# Mutating an antibody Fv against a Henriciella acyl-CoA thioesterase domain-containing protein

The target was an acyl-CoA thioesterase domain-containing protein from Henriciella sp.

Target sequence: MTKDAGLTDSLPDLQIKAPGDAVAKLPEGADESVLSALIIRAMQAHADSLAEARQARTVSVSLDMTGKPFAGGEVSLRSKVDRQTRTIIFMGGELCVQGDVIQKATAIFRLTEAG

Starting VH and VL, each numbered sequentially: VH: EVQLVESGGGLIQPGGSLRLSCAASGLSVGINGMSWVRQAPGKGLEWVSVIDRNGIIDYADSVKGRFTISRDNSKNTLYLQMNSLRAEDTAVYYCARFEDYFDSWGQGTLVTVSS VL: DIQMTQSPSSLSASVGDRVTITCQASQDVLDFLNWYQQKPGKAPKLLIYDADKLYTGVPSRFSGSGSGTDFTFTISSLQPEDIATYYCQQSVSLPLTFGQGTRLEIK

A model of the two together, with the target as the first chain:
């Protein structure tokens, strides 16, 4: 059942190796929406690692597919801080399958006080 | 209270070099984004360079390859090394804190590039 | 690079008038748009940040609005001490860029 409301339950687990470095196993037949969810979650985790006592709230996410074909298997999710102010994180990310960049992303996070 | 005090401006011939200094108090140049902004006589504000809180640096195209921003955290001082100066570099140079916006400015130091 | 274009380049108004200055970005800057006041011979001063937020200590007659590419700065009732040049500035992307400025005079 691919239409369940519990989207998180159907997503592969992310394995965070370090801030900005994550992997997951992509099931056979996964579509681009699974890729998008993975890179967004990976970038969120990276931003969370920088937030300390604050919350990293998404301001903007932009996703570009490269058009390269992909199949199941291990995916690599890499992200880096392109620029950071006291309250804003600008982040870039890439999702790779078997050496090919399948998706590129940018995100902007605002660091806000918890609550 | 934040204070930024620029120094090192003066009269120089085209092709010359100057180093501007910005002594800071009430903030740490090592953990704040810092920037140089210039203003030619009678003209508007032009961003010159930034070093963000993570040490990521960028420059306006008009000065790339000629100007270098740096900081010395032990002296709490921001620098702008200006080489190969041109007449169009004539301006008041402001040191400013830039995190989310330019909220602290020095009084500026005048650089005049003239034969 | 994101170009910032202000309108008008200059204006004259009377004390008590409502003054409006616009700023147009060549690309989407979200709400990362700031407004500065600069009096002759002085460093600029931040008035408005994040398009519509009043910086600490700034009088409430100053306000900002807009998002994306079109922004407005307003002085609700012009005072004599508001004679200055006003600049918008985007902070969404490097290089950071300012508008060309709007010089405001009292009639």
């Amino acid at each position: 059942m691919t239409k369940d409301a519990g989207l998180t339950d159907s997503l592969p687990d992310l394995q965070i190796k370090a801030p900005g470095d994550a992997v997951a196993k992509l099931p056979e037949g996964a579509d681009e929406s699974v890729l998008s969810a993975l890179i967004i979650r990976a970038m969120q985790a990276h931003a969370d690692s920088l937030a300390e006592a604050r919350q990293a709230r998404t301001v903007s996410v932009s996703l570009d597919m490269t058009g390269k074909p992909f199949a199941g298997g291990e995916v690599s999710l890499r992200s880096k801080v392109d620029r950071q102010t006291r309250t804003i994180i600008f982040m870039g990310g890439e999702l790779c399958v078997q050496g090919d960049v399948i998706q590129k992303a940018t995100a902007i996070f605002r660091l806000t006080e918890a609550g | 209270e934040v204070q930024l005090v620029e120094s090192g401006g003066g009269l120089i011939q085209p092709g010359g070099s100057l180093r501007l200094s910005c002594a800071a108090s009430g903030l740490s140049v090592g953990i704040n984004g810092m920037s140089w902004v210039r203003q030619a006589p009678g003209k508007g504000l032009e961003w010159v360079s930034v070093i963000d809180r993570n040490g990521i640096i960028d420059y306006a195209d008009s000065v790339k390859g000629r100007f270098t921003i740096s900081r010395d955290n032990s002296k709490n001082t921001l620098y702008l090394q200006m080489n190969s100066l041109r007449a169009e570099d004539t301006a008041v140079y402001y040191c400013a804190r830039f995190e989310d916006y330019f909220d602290s400015w020095g009084q500026g130091t005048l650089v005049t590039v003239s034969s | 690079d994101i170009q910032m274009t202000q309108s008008p380049s200059s204006l004259s108004a009377s004390v008590g008038d409502r003054v409006t200055i616009t700023c147009q970005a060549s690309q989407d800057v979200l709400d990362f748009l700031n407004w500065y006041q600069q009096k002759p011979g002085k460093a600029p001063k931040l008035l408005i940040y994040d398009a519509d937020k009043l910086y600490t200590g700034v009088p409430s007659r100053f306000s900002g609005s807009g998002s994306g590419t079109d922004f407005t700065f307003t002085i609700s009732s012009l005072q004599p001490e508001d004679i200055a040049t006003y600049y918008c500035q985007q902070s969404v992307s490097l290089p950071l860029t300012f508008g060309q400025g709007t010089r405001l005079e009292i009639k």

Nothing was measured in a laboratory; all structures and effects on binding were computed predictions.

## Step 1: VH Asp52Asn + Asn54Leu + Phe98Trp + VL Leu30Met

For the binder carrying these mutations, predicted association was strongly disfavored relative to the starting design, which remained the reference. In CDR-H2, VH Asp52 had hydrogen-bonded to the backbone of target Gln84, and VH Asn54 had also bonded to that residue. A leucine side chain cannot make such a bond, which may have mattered, but the variant could not be placed reliably on the target.

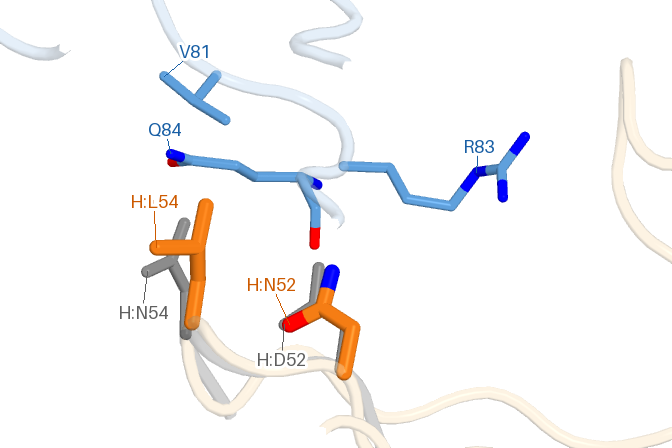
VH Asn54Leu + Asp52Asn laid onto the reference pose near target Val81, Arg83 and Gln84, with old side chains gray, new ones orange and target residues blue. Only one of the repeated predictions is pictured each time, with dashes for its possible hydrogen bonds; some don't hold up in repeat predictions, and the text doesn't count them.

## Step 2: VH Ile57Thr + Phe98Asp + VL Val92Ile

This variant was predicted to bind much more tightly and became the reference. In CDR-H3, VH Phe98 had only grazed target Arg83, whereas aspartate formed a salt bridge with it. In CDR-L3, VL Ile92 packed against target Ile108, replacing valine's backbone hydrogen bond to target Arg83. VH position 57 had no lasting contact before or after. Charge pairing and a larger hydrophobic side chain were both plausible contributors.

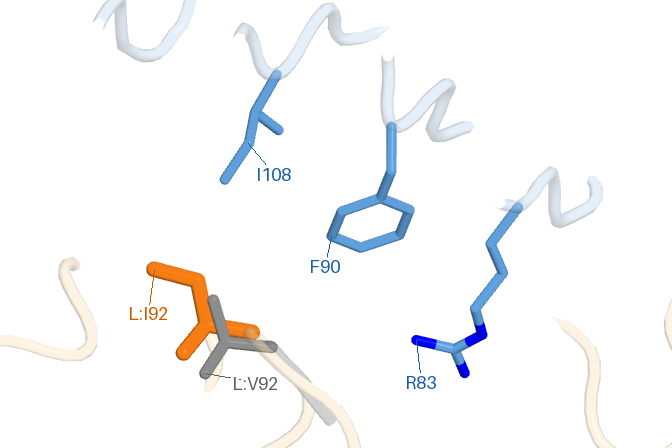
VL Val92Ile with target Arg83, Phe90 and Ile108.

## Step 3: VH Asp52Tyr + Ile56Tyr + VL Asp31Val

What these mutations produced was far weaker predicted binding. Both tyrosines lay against target Arg83, but its salt bridge to VH Asp98 disappeared. In CDR-L1, VL Val31 lost aspartate's salt bridge to target Arg110. Added aromatic packing apparently did not compensate for removing acids from a basic surface.

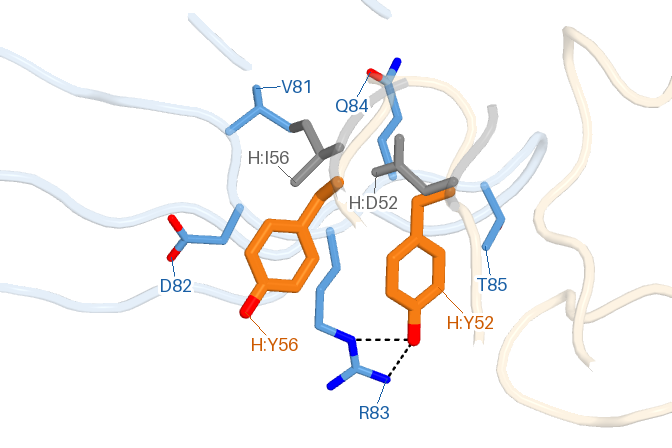
VH Asp52Tyr + Ile56Tyr with target Val81 through Thr85.

## Step 4: VH Val29Leu + Ile31Ser + VL Leu30Ile + Ser91Gly

For modelled binding, this set was beneficial, and it was carried forward. VL Leu30 had only brushed target Val59 and Ser60, while isoleucine, branched nearer the backbone, packed against Val59. VL position 91 stayed marginal, and neither CDR-H1 position engaged the target. The closer hydrophobic fit offered a likely explanation, although it was not tested alone.

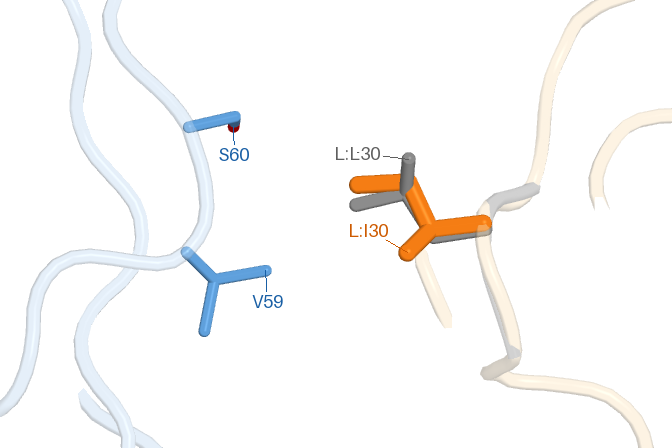
VL Leu30Ile with target Val59 and Ser60.

## Step 5: VH Asp52Thr + Asn54Asp + Asp100Asn + VL Leu94Phe

With these mutations, computed association was heavily disfavored relative to the reference. VH Asp100 had held a target loop through hydrogen bonds to Thr85 and Thr87 and a salt bridge to Arg86. Neutral asparagine kept none of these, bonding to target Arg83 instead. The CDR-H2 bonds to target Gln84 also went, while VL Phe94 preserved packing against target Arg83. Dismantling this polar network probably drove the loss.

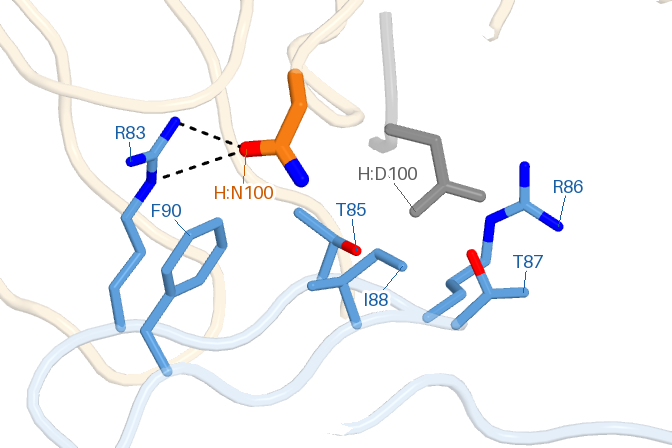
VH Asp100Asn with target Arg83, Thr85, Arg86 and Thr87.

## Step 6: VH Arg53Asn + Asp98Arg + Tyr101His + VL Leu94Tyr

This variant was expected to bind far less tightly than the reference. VH Arg53 had rested against target Gln84 and Thr85, and VH Asp98 had paired with target Arg83. Reversing that acid's charge could have caused repulsion, though no dependable pose emerged to show it.

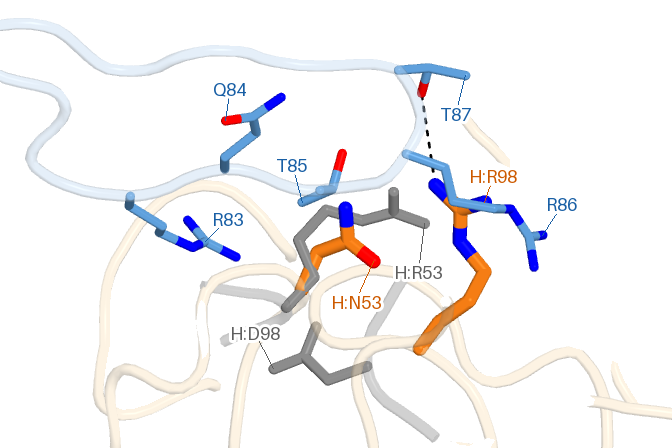
VH Asp98Arg + Arg53Asn with target Arg83 through Thr87.

## Step 7: VH Asp52Leu + Arg53Met + VL Phe32Tyr

These changes yielded much weaker modelled binding. VL Phe32 had covered target Val59, Ile88, Ile108 and Arg110, a largely nonpolar patch that might accommodate a hydroxyl poorly. VH Leu52 also lacked the carboxylate that had bonded to target Gln84. The new contacts were too uncertain to distinguish these explanations.

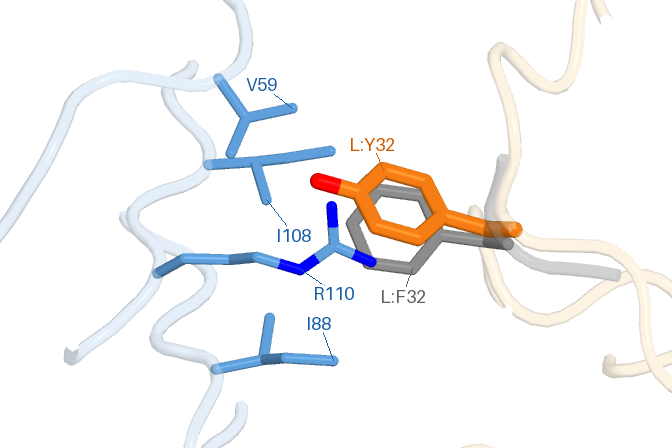
VL Phe32Tyr laid onto the reference pose near target Val59, Ile88, Ile108 and Arg110.

## Step 8: VL Val29Ser + Ala51Gly + Pro95Thr

For predicted binding, these mutations were helpful, and the variant became the reference. None of the positions contacted the target steadily, before or after. Elsewhere, VH Val50 gained packing against target Arg83 and VH Ile56 against target Val81, while VH Asp58 replaced VH Asp98 as the salt-bridge partner of that arginine. The effect seemed indirect, perhaps through altered loop flexibility.

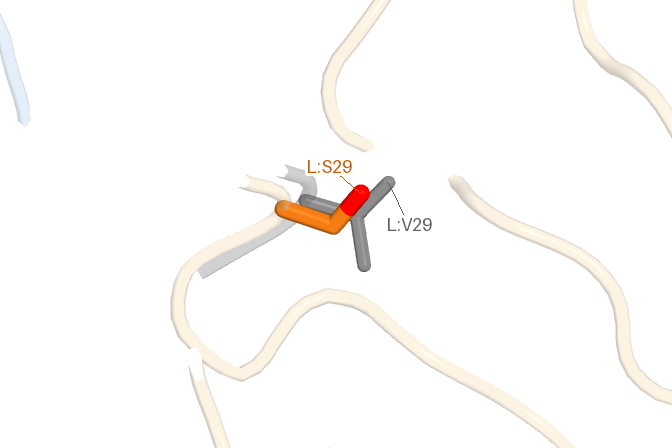
VL Val29Ser, with no target residue near enough to draw.

## Step 9: VH Arg53Trp + Asp98Glu + Asp100Phe + Tyr101Phe

For this binder, predicted association was far less favorable than for the reference. VH Asp98 and Tyr101 had made only glancing contacts, but VH Arg53 and Asp100 had together engaged target Gln84 through Thr87. Phenylalanine cannot reproduce aspartate's polar bonds, a plausible cause, although the variant's placement was unresolved.

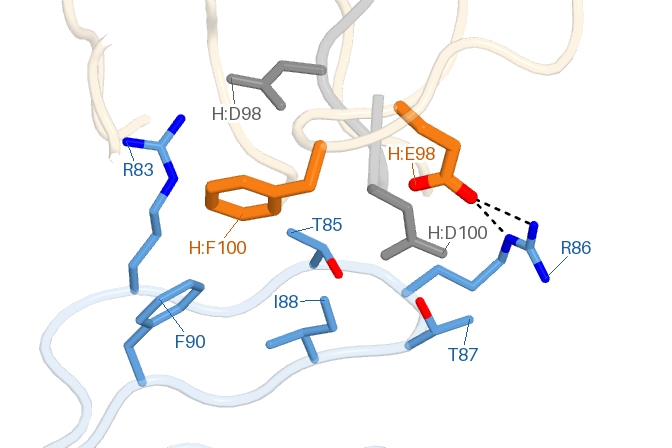
VH Asp100Phe + Asp98Glu with target Arg83, Thr85, Arg86 and Thr87.

## Step 10: VH Arg53Tyr + Asn54Gln + VL Leu94Arg

The modelled complex held together much less tightly than the reference. VL Leu94 had packed against target Asp82, Arg83 and Phe90. Arginine retained the backbone hydrogen bond to target Arg83 but brought a like charge beside it. The longer VH Gln54 lost asparagine's hydrogen bond to target Gln84. Repulsion and poorer bonding geometry may both have contributed.

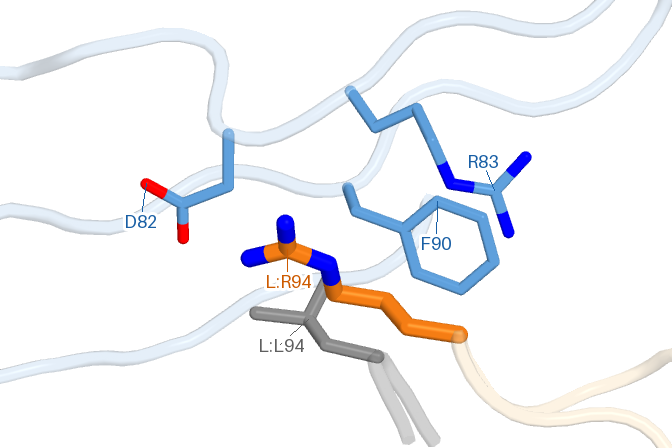
VL Leu94Arg with target Asp82, Arg83 and Phe90.

## Step 11: VH Leu29Val + Asp52Phe + VL Gly91Ser + Ile92Val

What this combination produced was far weaker computed binding. Three mutations restored starting residues, one shortening VL Ile92, which had reached target Ile108. The other, VH Asp52Phe, put a bulky ring in place of a hydrogen-bond partner of target Gln84. Without a trustworthy pose, the loss could not be apportioned.

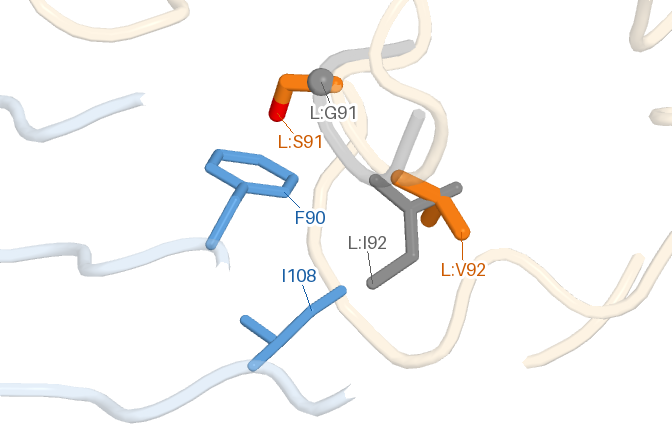
VL Ile92Val + Gly91Ser laid onto the reference pose near target Phe90 and Ile108.

## Step 12: VH Glu99Asn + VL Asp50Glu + Ile92Val + Leu94Tyr

For predicted binding, this set was very harmful. The binder adopted a different pose. VL Tyr94 lay against target Thr85 and Arg86, away from leucine's site, and VL Val92 no longer packed against target Ile108. VH Asn99 bonded to target Thr87 and Arg110 rather than Arg86, and VL Glu50 added a salt bridge to target Arg57. These new polar contacts evidently did not make up for the original fit.

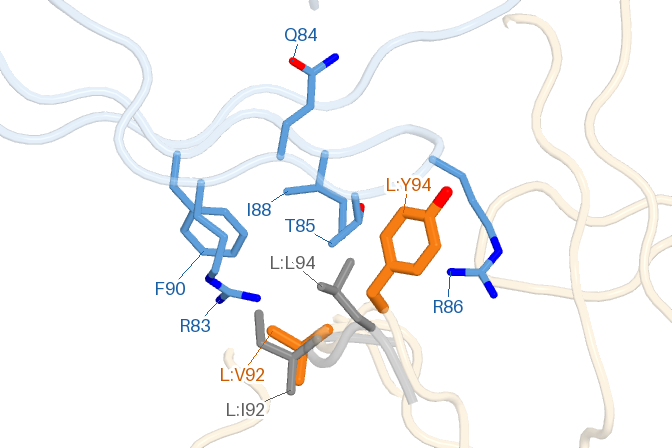
VL Leu94Tyr + Ile92Val, with the old binder laid onto the new pose, near target Arg83, Thr85, Arg86 and Phe90.

## Step 13: VH Tyr101Arg + VL Ser93Gly + Leu94Ala

Association of this variant was computed to be strongly disfavored relative to the reference. Alanine removed most of the VL Leu94 side chain that had met target Arg83 and Phe90, and VH Arg101 introduced positive charge where tyrosine had skimmed target Arg86. Either could have hurt, but the new arrangement remained uncertain.

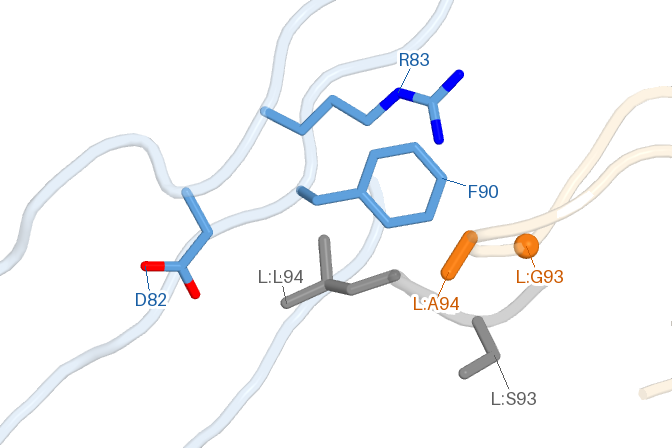
VL Leu94Ala + Ser93Gly with target Asp82, Arg83 and Phe90.

## Step 14: VL Ile30Phe + Phe32Tyr + Leu94Asn

This variant was predicted to bind far less tightly than the reference. VL Phe30 extended its packing to target Ser60, but VL Tyr32 lost target Ile88 and Ile108, and polar VL Asn94 scarcely reached leucine's former partners. The salt bridge to target Arg83 moved from VH Asp58 back to VH Asp98. Reduced hydrophobic packing was the likeliest explanation.

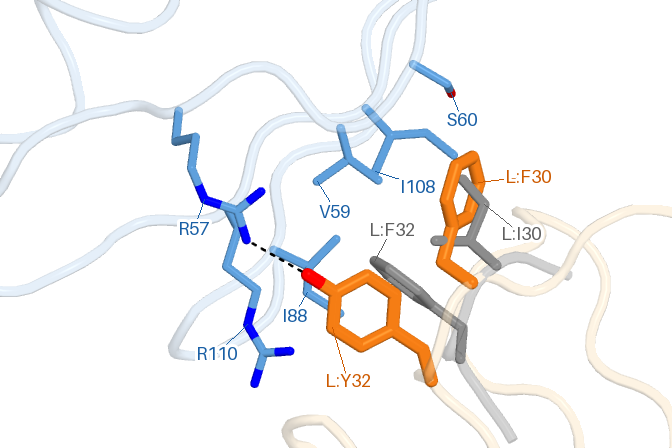
VL Phe32Tyr + Ile30Phe with target Val59, Ser60, Ile88 and Ile108.

## Step 15: VH Asp52Leu + Asn54Ala + VL Asp31Tyr + Ile92Phe

These mutations gave much weaker predicted binding. The pose shifted, and both mutated VH positions lost their hydrogen bonds to target Gln84. VL Tyr31 exchanged the salt bridge to target Arg110 for packing against Val59, while VL Phe92 met target Phe90 instead of Ile108. Nonpolar contact again appeared a poor substitute for specific polar bonds.

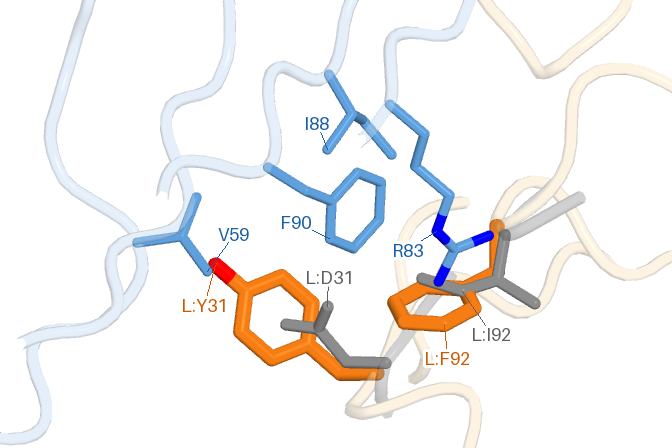
VL Ile92Phe + Asp31Tyr, with the old binder laid onto the new pose, near target Val59, Arg83, Ile88 and Phe90.

## The resulting design and the target's preferences

The best design came from step 8 and also carried the mutations of steps 2 and 4. Its predicted binding was far better than that of the start, and its interface was modelled with confidence.

Final sequences: VH: EVQLVESGGGLIQPGGSLRLSCAASGLSLGSNGMSWVRQAPGKGLEWVSVIDRNGITDYADSVKGRFTISRDNSKNTLYLQMNSLRAEDTAVYYCARDEDYFDSWGQGTLVTVSS VL: DIQMTQSPSSLSASVGDRVTITCQASQDSIDFLNWYQQKPGKAPKLLIYDGDKLYTGVPSRFSGSGSGTDFTFTISSLQPEDIATYYCQQGISLTLTFGQGTRLEIK

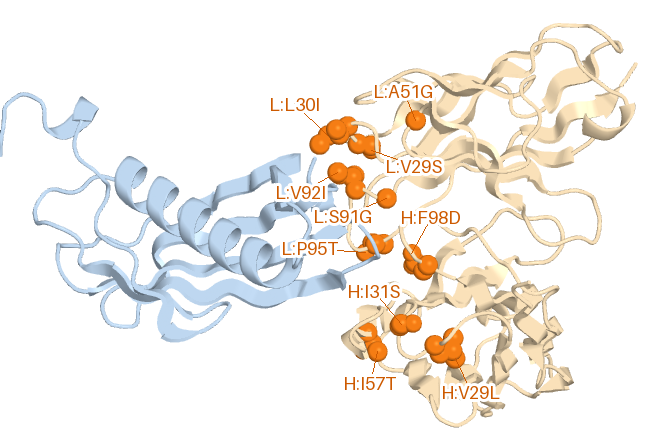
The whole final complex, with the target pale blue, the binder pale orange and side chains that differ from the start as orange spheres.

The predictions favored acids facing the target's arginines: VH Asp58 or Asp98 at Arg83, VH Asp100 at Arg86, and VL Asp31 and Asp50 at Arg110. Along target Gln84 through Thr87, they favored hydrogen bonds from VH Asp52, Asn54, Glu99 and Asp100, with VH Arg53 packed alongside. The target's strands were best matched by hydrophobic side chains: VL Ile30 at Val59, VL Phe32 across Val59, Ile88 and Ile108, VL Ile92 at Ile108, and VL Leu94 at Phe90 and Arg83.

The predictions argued against adding positive charge near target Arg83 or Arg86, trading interface acids for bulky neutral residues, and making the VL hydrophobic contacts more polar. Every variant that replaced VH Asp52, Arg53, Asn54 or Asp100, or VL Phe32 or Leu94, fared far worse, although none of those mutations was tested alone.